Student: The target is an IgE-binding protein from Eurotiales. Its site combines a stretch of beta strands with the neighbouring loops, and the binder is a 91-residue minibinder.

Target sequence: MKTFIASLALPLLAAAAPTSQAPAANPSFGVVAIRSGSGIQYASLNAAGQKFYLGGTTTSYCPSETVQNCPPGDQTIIAPGGNALDVEVPGGQQIYVDPTGAVSFTQAHSAAMPQGSIVGEFAYETEGDAAHWTFKGDGLLACPTTDNRYQVFAPIENLKVPSGNKDDCLGFSARAFTYSGSTPAWQYI

Starting binder: MKIEKGDIIEVKIKGKWFKFKVKSVYVPKDQPDALIYSLINLDTDDNEKYNYFLDLDRKGKFYVAIIELKDGKLKVWKKQLKDDEIRKIER

Predicted starting complex, target first:
């Protein structure tokens, strides 16, 4: 009696559903600002200069000499949970709030941040079909700069904002949109 | 006009009427007099590529917005609607 076991007969290539609109339980995500009637409505979140902005462009780096298949790095995506950027660089990049209230991220290969920085207080929160990136359950602040961008701040008590006047800032809800692609950047800068 | 979850509305975009189902209504936490409606476009099959929104601002003005979820960037298109560019389909 001869029995052949074909271990390779299982088609592991299921008819994969393409991208789905159903939210993952804990996704990576991009952010747009929600403040109806304002100039910042639907403005995309961009990591740049260890800070975050509404407007401008995402700034990233990939050492193509040593990294095979560098990601495009042209979209700012937040990792699951909301407290890190979605990056390939070893050690990742942590999101924090510096003592001025500026939402910030660590340099690659470093955990350095200003003394008194707040960590771990962002969340990905769902309500019905909507999802939001929140700080201690609240929205964020868009503070005008001189370069046609709004810098993103967390609503802390002792803000020090670019204009020198915190009343120039606009409150916004950070609406999260699920990102299901491959890791979008090596590192943000 | 009062719009609620489950309603069917029509919005005029570039001279053509599109039918939408109101999927959800969201009131931003810090903007209690503004409403954001998520929409399903019933006249297309592109709701996996595009997110459709209707905004009602604090002055009672309606805006339609289309957000494309594309690798690399979120692209946004929006337009303020005239009173004769939006209507609710009842009954």

How do they meet?

Tutor: Every structure and binding change here is computed from modelled interfaces, with nothing measured. The binder's Phe53, Asp55, Ala65, Ile67 and Val76 gather around target Tyr42. Binder Ile36 rests on target Ile34, and binder Lys29 forms a salt bridge with target Asp138. Each trial is compared with the parent, the best design so far.

Student: The first trial changes the binder with F53L and L56K. Any binding penalty?

Tutor: None; the prediction is a large bonus, and this becomes the parent. In the binder's fourth strand, Phe53 lies against target Tyr42 and Arg175, while the smaller leucine keeps Tyr42 and leaves Arg175. Binder position 56, previously without a steady contact, now grazes target Ser36. Binder Asp55 gains a hydrogen bond to that serine, and binder Lys23 a salt bridge to target Asp129, though some other contacts go. The strand may seat better, but neither change can be credited alone.

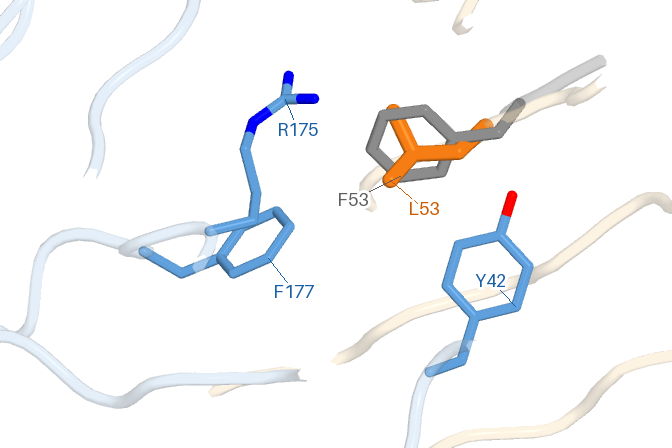
F53L beside target Tyr42, Arg175 and Phe177, with the old side chain gray, the new one orange and target residues blue. Here and below, any dashes link polar atoms that lie close in one sampled model; only those that persist from model to model count as bonds in the text.

Student: Is D30E likely to be harmful to binding?

Tutor: No, it is predicted to help, and it is carried forward. Asp30, in a binder loop, hydrogen-bonds to target Ser173. Glutamate keeps that bond, adds one to the backbone of target Gly139, and settles against target Gly171 and Phe172. The charge is the same, so the extra methylene's reach probably explains the gain.

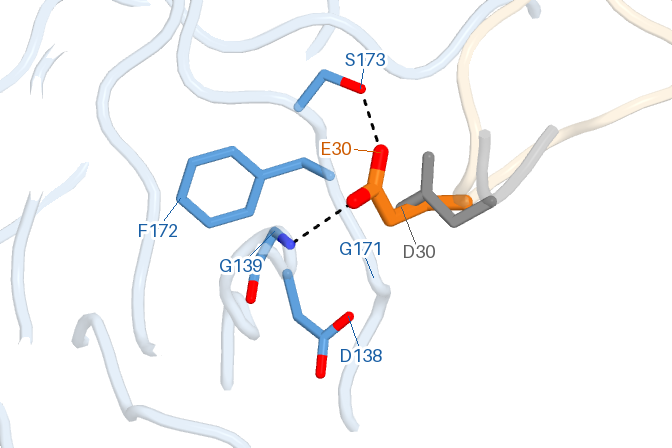
D30E with target Asp138, Gly139, Gly171, Phe172 and Ser173.

Student: D55I with D57S would impair recognition of the target. True?

Tutor: True, predicted recognition is severely impaired. In the parent's fourth strand, Asp55 hydrogen-bonds to target Ser36, Gln41 and Tyr42, and Asp57 touches target Ser36 and Gly37. The variant cannot be placed reliably, so its contacts are unknown. Isoleucine's side chain cannot form hydrogen bonds, a plausible cause, though the serine may contribute.

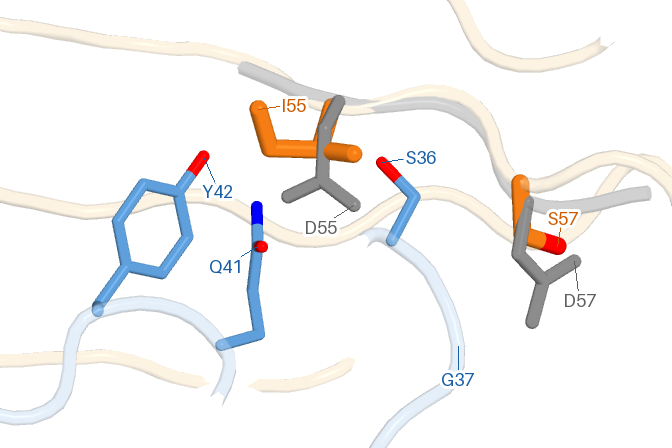
D55I and D57S laid onto the parent's pose, near target Ser36, Gly37, Gln41 and Tyr42.

Student: Any binding penalty from N51W and G72M?

Tutor: Yes, a large predicted penalty. Both sit in binder loops, Asn51 against target Phe177 and Gly72 just brushing target Asp74, Gln75 and Tyr179. No trustworthy pose emerges for the variant. The added bulk may not fit, or the loop may need glycine's backbone freedom.

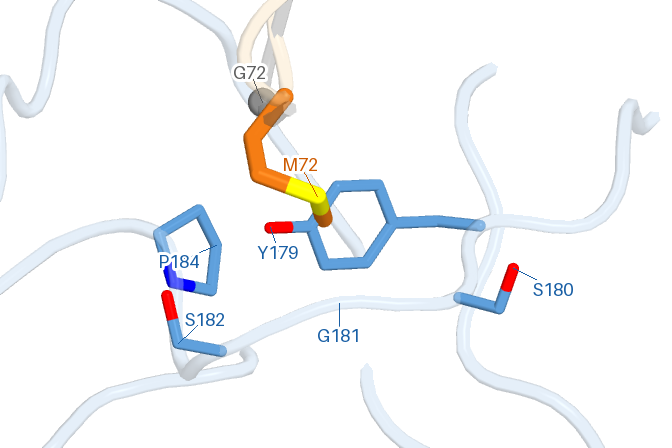
G72M laid onto the parent's pose, near target Tyr179, Ser180 and Gly181.

Student: Is E48D likely to harm binding?

Tutor: No, it is modelled as neutral, and the parent stays. Neither acid holds a lasting target contact from this binder loop. A salt bridge between binder Lys73 and target Asp74 disappears without evident cost.

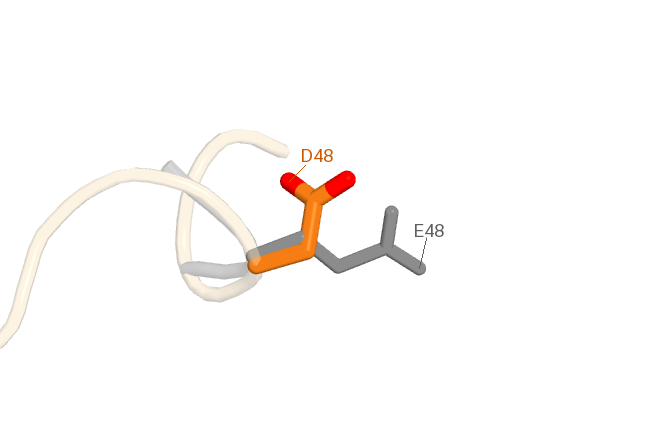
E48D, with the old binder laid onto the new pose and no target residue close enough to draw.

Student: Suppose I say D71T with K78R would impair recognition. True?

Tutor: True, and the computed loss is large. Lys78, in the binder's sixth strand, hydrogen-bonds to the backbone of target Gln41 and leans on target Tyr42. Arginine merely rests against that glutamine. Binder Thr71 adds a loop contact with target Gln75 that aspartate lacks. Arginine's broad tip may suit the backbone bond less well than lysine's, but this pair doesn't isolate it.

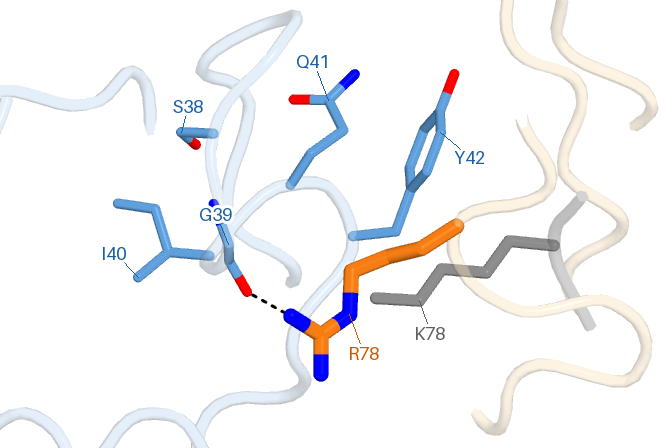
K78R with target Gly39, Ile40, Gln41 and Tyr42.

Student: Do L53F and D55P carry a binding penalty?

Tutor: Yes, a heavy one in the prediction, with no dependable pose. The parent's Leu53 touches target Tyr42 and Phe177, and this change restores the starting phenylalanine. Proline removes the carboxylate that bonds to target Ser36, Gln41 and Tyr42. It also lacks a backbone NH, so it may disrupt the binder's strand.

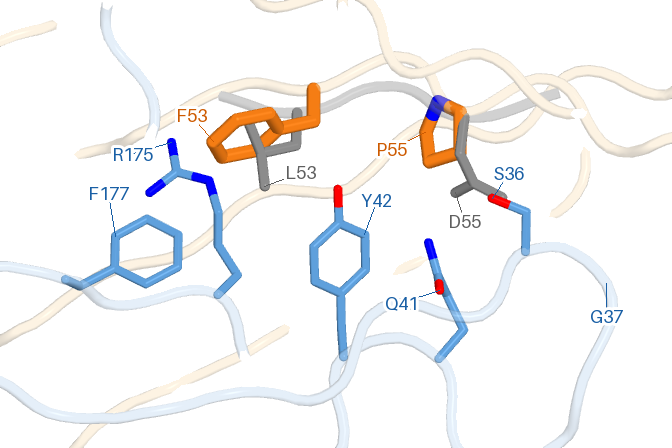
D55P and L53F with target Ser36, Gln41, Tyr42, Arg175 and Phe177.

Student: Are L53V, D55E and L69E together likely to be harmful?

Tutor: No, they are expected to be neutral, so the parent is kept. Binder Glu55 preserves the hydrogen bonds to target Ser36, Gln41 and Tyr42, while binder Val53 scarcely reaches that tyrosine. In a binder loop, Glu69 keeps leucine's contact with target Phe177 but loses target Tyr179. The binder also shifts, so gains may offset losses. A longer acid at position 55 seems tolerable in this company.

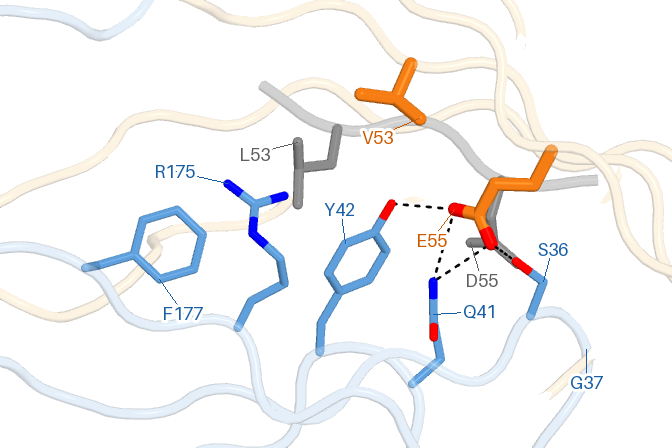
D55E and L53V with target Ser36, Gln41, Tyr42 and Phe177.

Student: I36V with D55N would impair recognition. Is that true?

Tutor: True, modelled recognition declines. In the binder's third strand, Ile36 packs against target Ile34, whereas the shorter valine only skims it and target Arg175. Binder Asn55 still hydrogen-bonds to target Ser36 and Tyr42 but loses Gln41. Looser packing could be responsible, as could exchanging an acceptor oxygen for an amide donor.

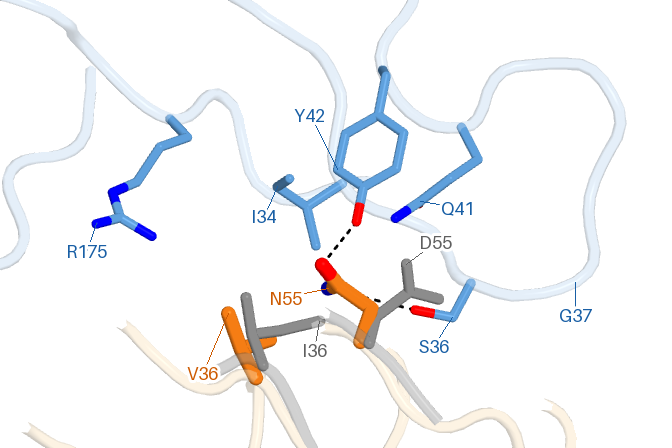
D55N and I36V with target Ile34, Ser36, Gln41, Tyr42 and Arg175.

Student: Any binding penalty from R58E?

Tutor: None predicted, and no bonus either, so it isn't adopted. Neither residue steadily engages the target from this binder loop, which is probably why even a charge reversal matters so little.

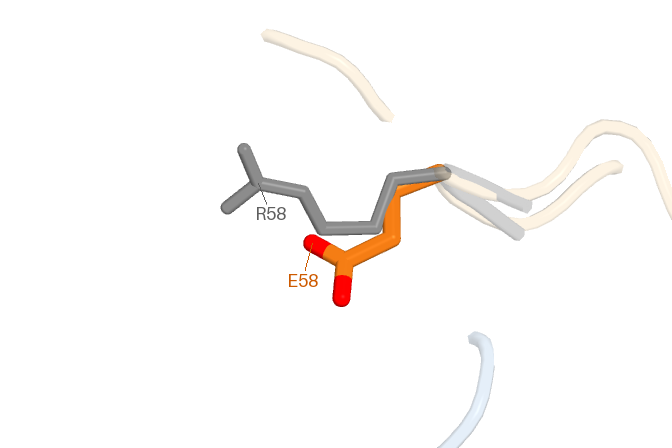
R58E, with no target residue near enough to be drawn.

Student: Is I67M with K78N likely to hurt binding?

Tutor: Yes, it is predicted to be harmful. In the binder's fifth strand, Met67 keeps isoleucine's contact with target Phe177 and adds target Val32. Binder Asn78 still touches target Tyr42 but lacks lysine's bond to the backbone of target Gln41. Asparagine may be too short, and the extra packing apparently doesn't compensate.

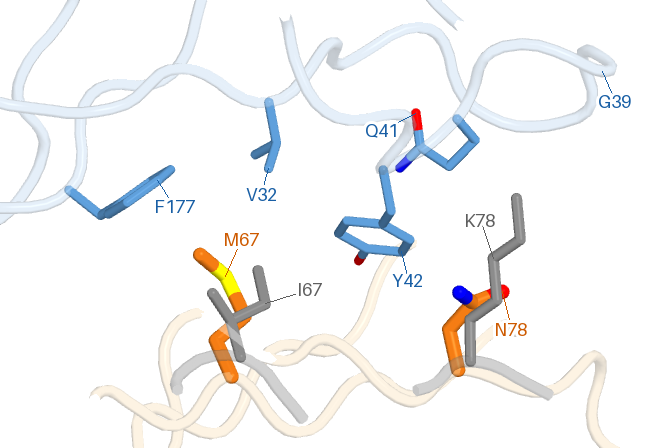
I67M and K78N with target Val32, Gln41, Tyr42 and Phe177.

Student: I36W would impair recognition of the target. True?

Tutor: True, predicted recognition falls sharply. Binder Trp36 keeps the contact with target Ile34, reaches target Ser173 and hydrogen-bonds to target Ser36, so the contacts don't explain the loss. Perhaps the large ring fits awkwardly in a space suited to isoleucine.

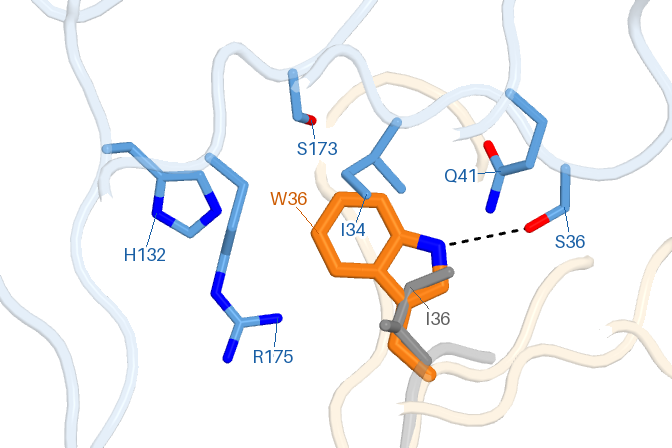
I36W among target Ile34, Ser36, His132, Ser173 and Arg175.

Student: Any binding penalty from K23N and D57Q?

Tutor: None is computed, nor any bonus, and the parent remains. In the binder's second strand, Asn23 replaces lysine's salt bridge to target Asp129 with a hydrogen bond. Binder Gln57 stays against target Gly37 but leaves target Ser36. Neutral polar residues seem able to stand in for both charges.

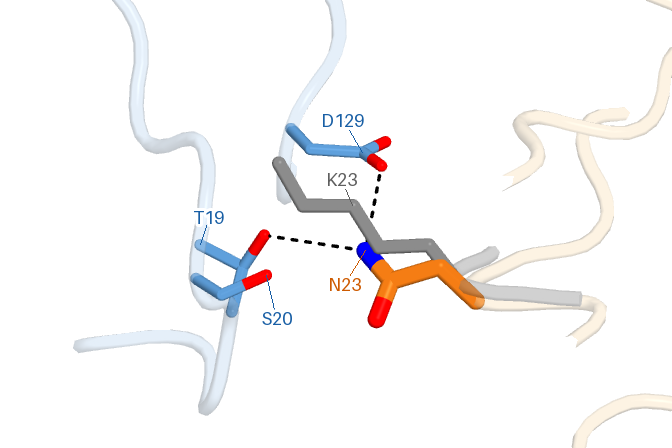
K23N with target Thr19, Ser20 and Asp129.

Student: Are Y26W, N51P and L69V likely to be harmful to binding?

Tutor: No, they are predicted to be beneficial, and all three enter the parent. In the binder's second strand, Tyr26 touches target His132, while the broader tryptophan spreads over target Ile34, His132 and Ser173. In the binder's loops, Pro51 and Val69 both retain contact with target Phe177, though valine gives up target Tyr179. Binder Asp55 and Gly72 gain backbone hydrogen bonds to target Tyr42 and Gln75 respectively, and binder Leu74 meets target Ile77. Wider aromatic packing and a stiffer loop may both help, but the credit belongs to the set.

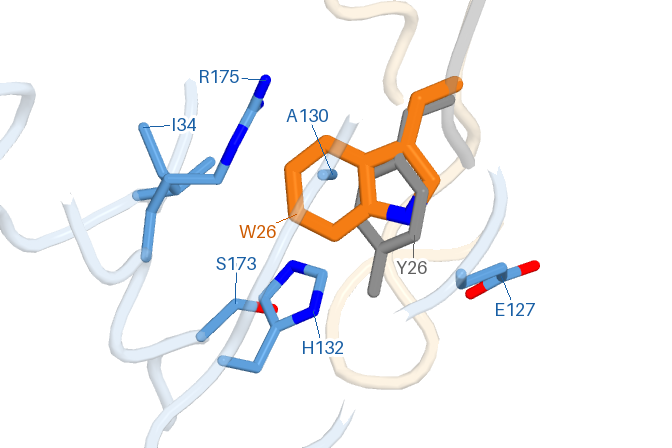
Y26W with target Ile34, His132, Ser173 and Arg175.

Student: W26Q with K78R would impair recognition. True?

Tutor: True, recognition is expected to suffer. Binder Gln26 trades tryptophan's broad packing for a hydrogen bond to target Arg175. Binder Arg78 touches target Tyr42 but again misses the backbone bond to target Gln41. Either loss could matter. Each replacement of binder Lys78 so far loses that bond and fares worse, though always alongside another change.

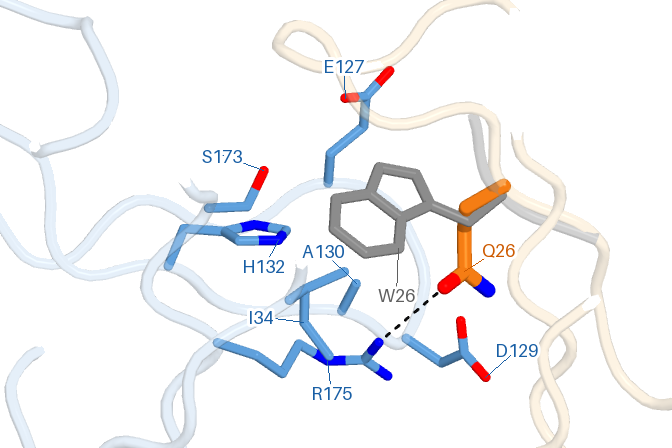
W26Q with target Ile34, His132, Ser173 and Arg175.

Student: Is there a binding penalty from I36L, D55N and A65G?

Tutor: Yes, a large modelled one. Binder Leu36 still meets target Ile34. Binder Asn55 keeps the side-chain hydrogen bonds this time, but loses its backbone bond to target Tyr42. In the binder's fifth strand, Ala65 sits against that tyrosine, which glycine hardly reaches. These modest differences don't fully explain the drop. The missing charge may matter, and glycine tends to destabilize strands.

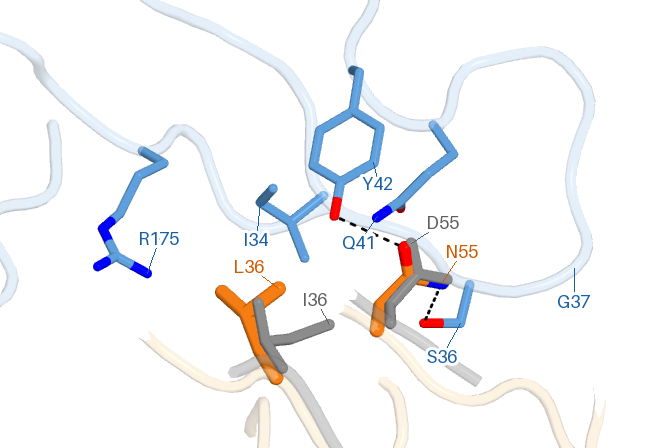
D55N and I36L with target Ile34, Ser36, Gln41 and Tyr42.

Student: Is V69Q likely to harm binding?

Tutor: Yes, the prediction is weaker binding. Binder Val69 rests on target Phe177, whereas glutamine instead hydrogen-bonds to the backbone of target Thr178. The binder shifts, gaining polar contacts nearby while its Leu74 parts from target Ile77. The new bonds apparently don't repay the lost nonpolar packing. Since glutamate at this position keeps the Phe177 contact in a neutral trial, that contact may matter more than polarity itself.

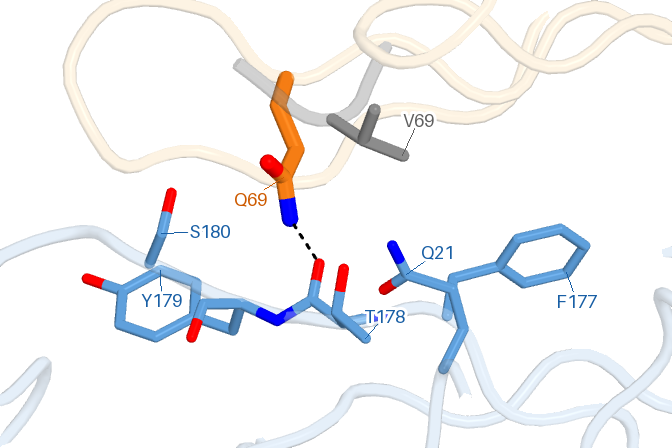
V69Q with target Phe177, Thr178 and Tyr179.

Student: P51I would impair recognition of the target. True?

Tutor: True, computed recognition is impaired. Both residues touch target Phe177, so the direct contact doesn't explain it. Elsewhere, binder Asp55 loses its backbone bond to target Tyr42, and binder Leu74 leaves target Ile77. Proline's ring may hold the binder's loop in a shape that supports those contacts.

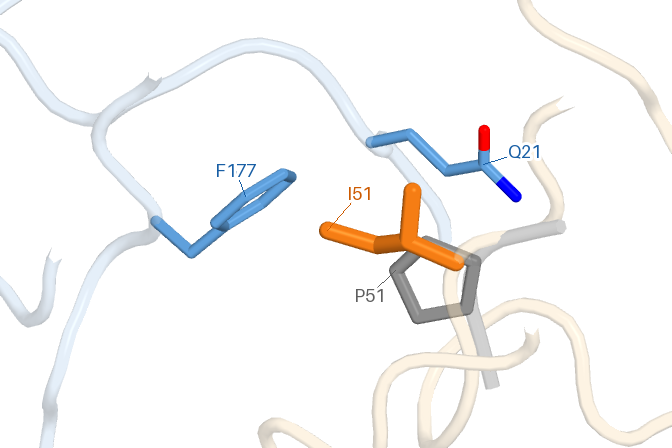
P51I with target Gln21 and Phe177.

Student: Which design is best overall?

Tutor: The parent carrying Y26W, D30E, N51P, F53L, L56K and L69V. It is predicted to bind far better than the start, with a confidently modelled interface.

Final binder: MKIEKGDIIEVKIKGKWFKFKVKSVWVPKEQPDALIYSLINLDTDDNEKYPYLLDKDRKGKFYVAIIEVKDGKLKVWKKQLKDDEIRKIER

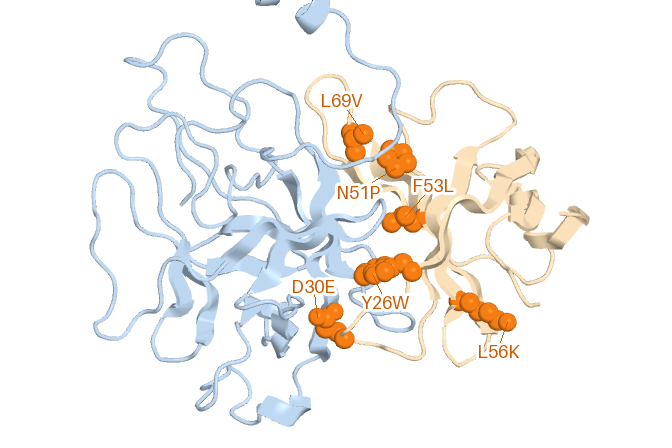
The final complex, with the target pale blue, the binder pale orange and side chains that differ from the start as orange spheres.

Student: So what does this target want from a binder?

Tutor: The predictions favor an acid at binder position 55, bonding to target Ser36, Gln41 and Tyr42, with binder Leu53 and Ala65 against that tyrosine and binder Lys78 reaching the backbone of target Gln41. They favor a long acid at binder position 30, spanning target Gly139 and Ser173. Target Ile34 is best served by binder Ile36 and a broad aromatic at binder position 26, and target Phe177 by the compact nonpolar side chains of binder Pro51, Ile67 and Val69.

They disfavor a bulky ring at binder position 36, isoleucine at 51 and glutamine at 69, each tested alone. Designs that remove the acid at 55 or replace Lys78 also fare worse, though that evidence comes from combined changes. Binder positions 48 and 58, without steady contacts, appear tolerant. Overall, the predictions favor keeping this packing and polar network intact over adding contacts that disturb it.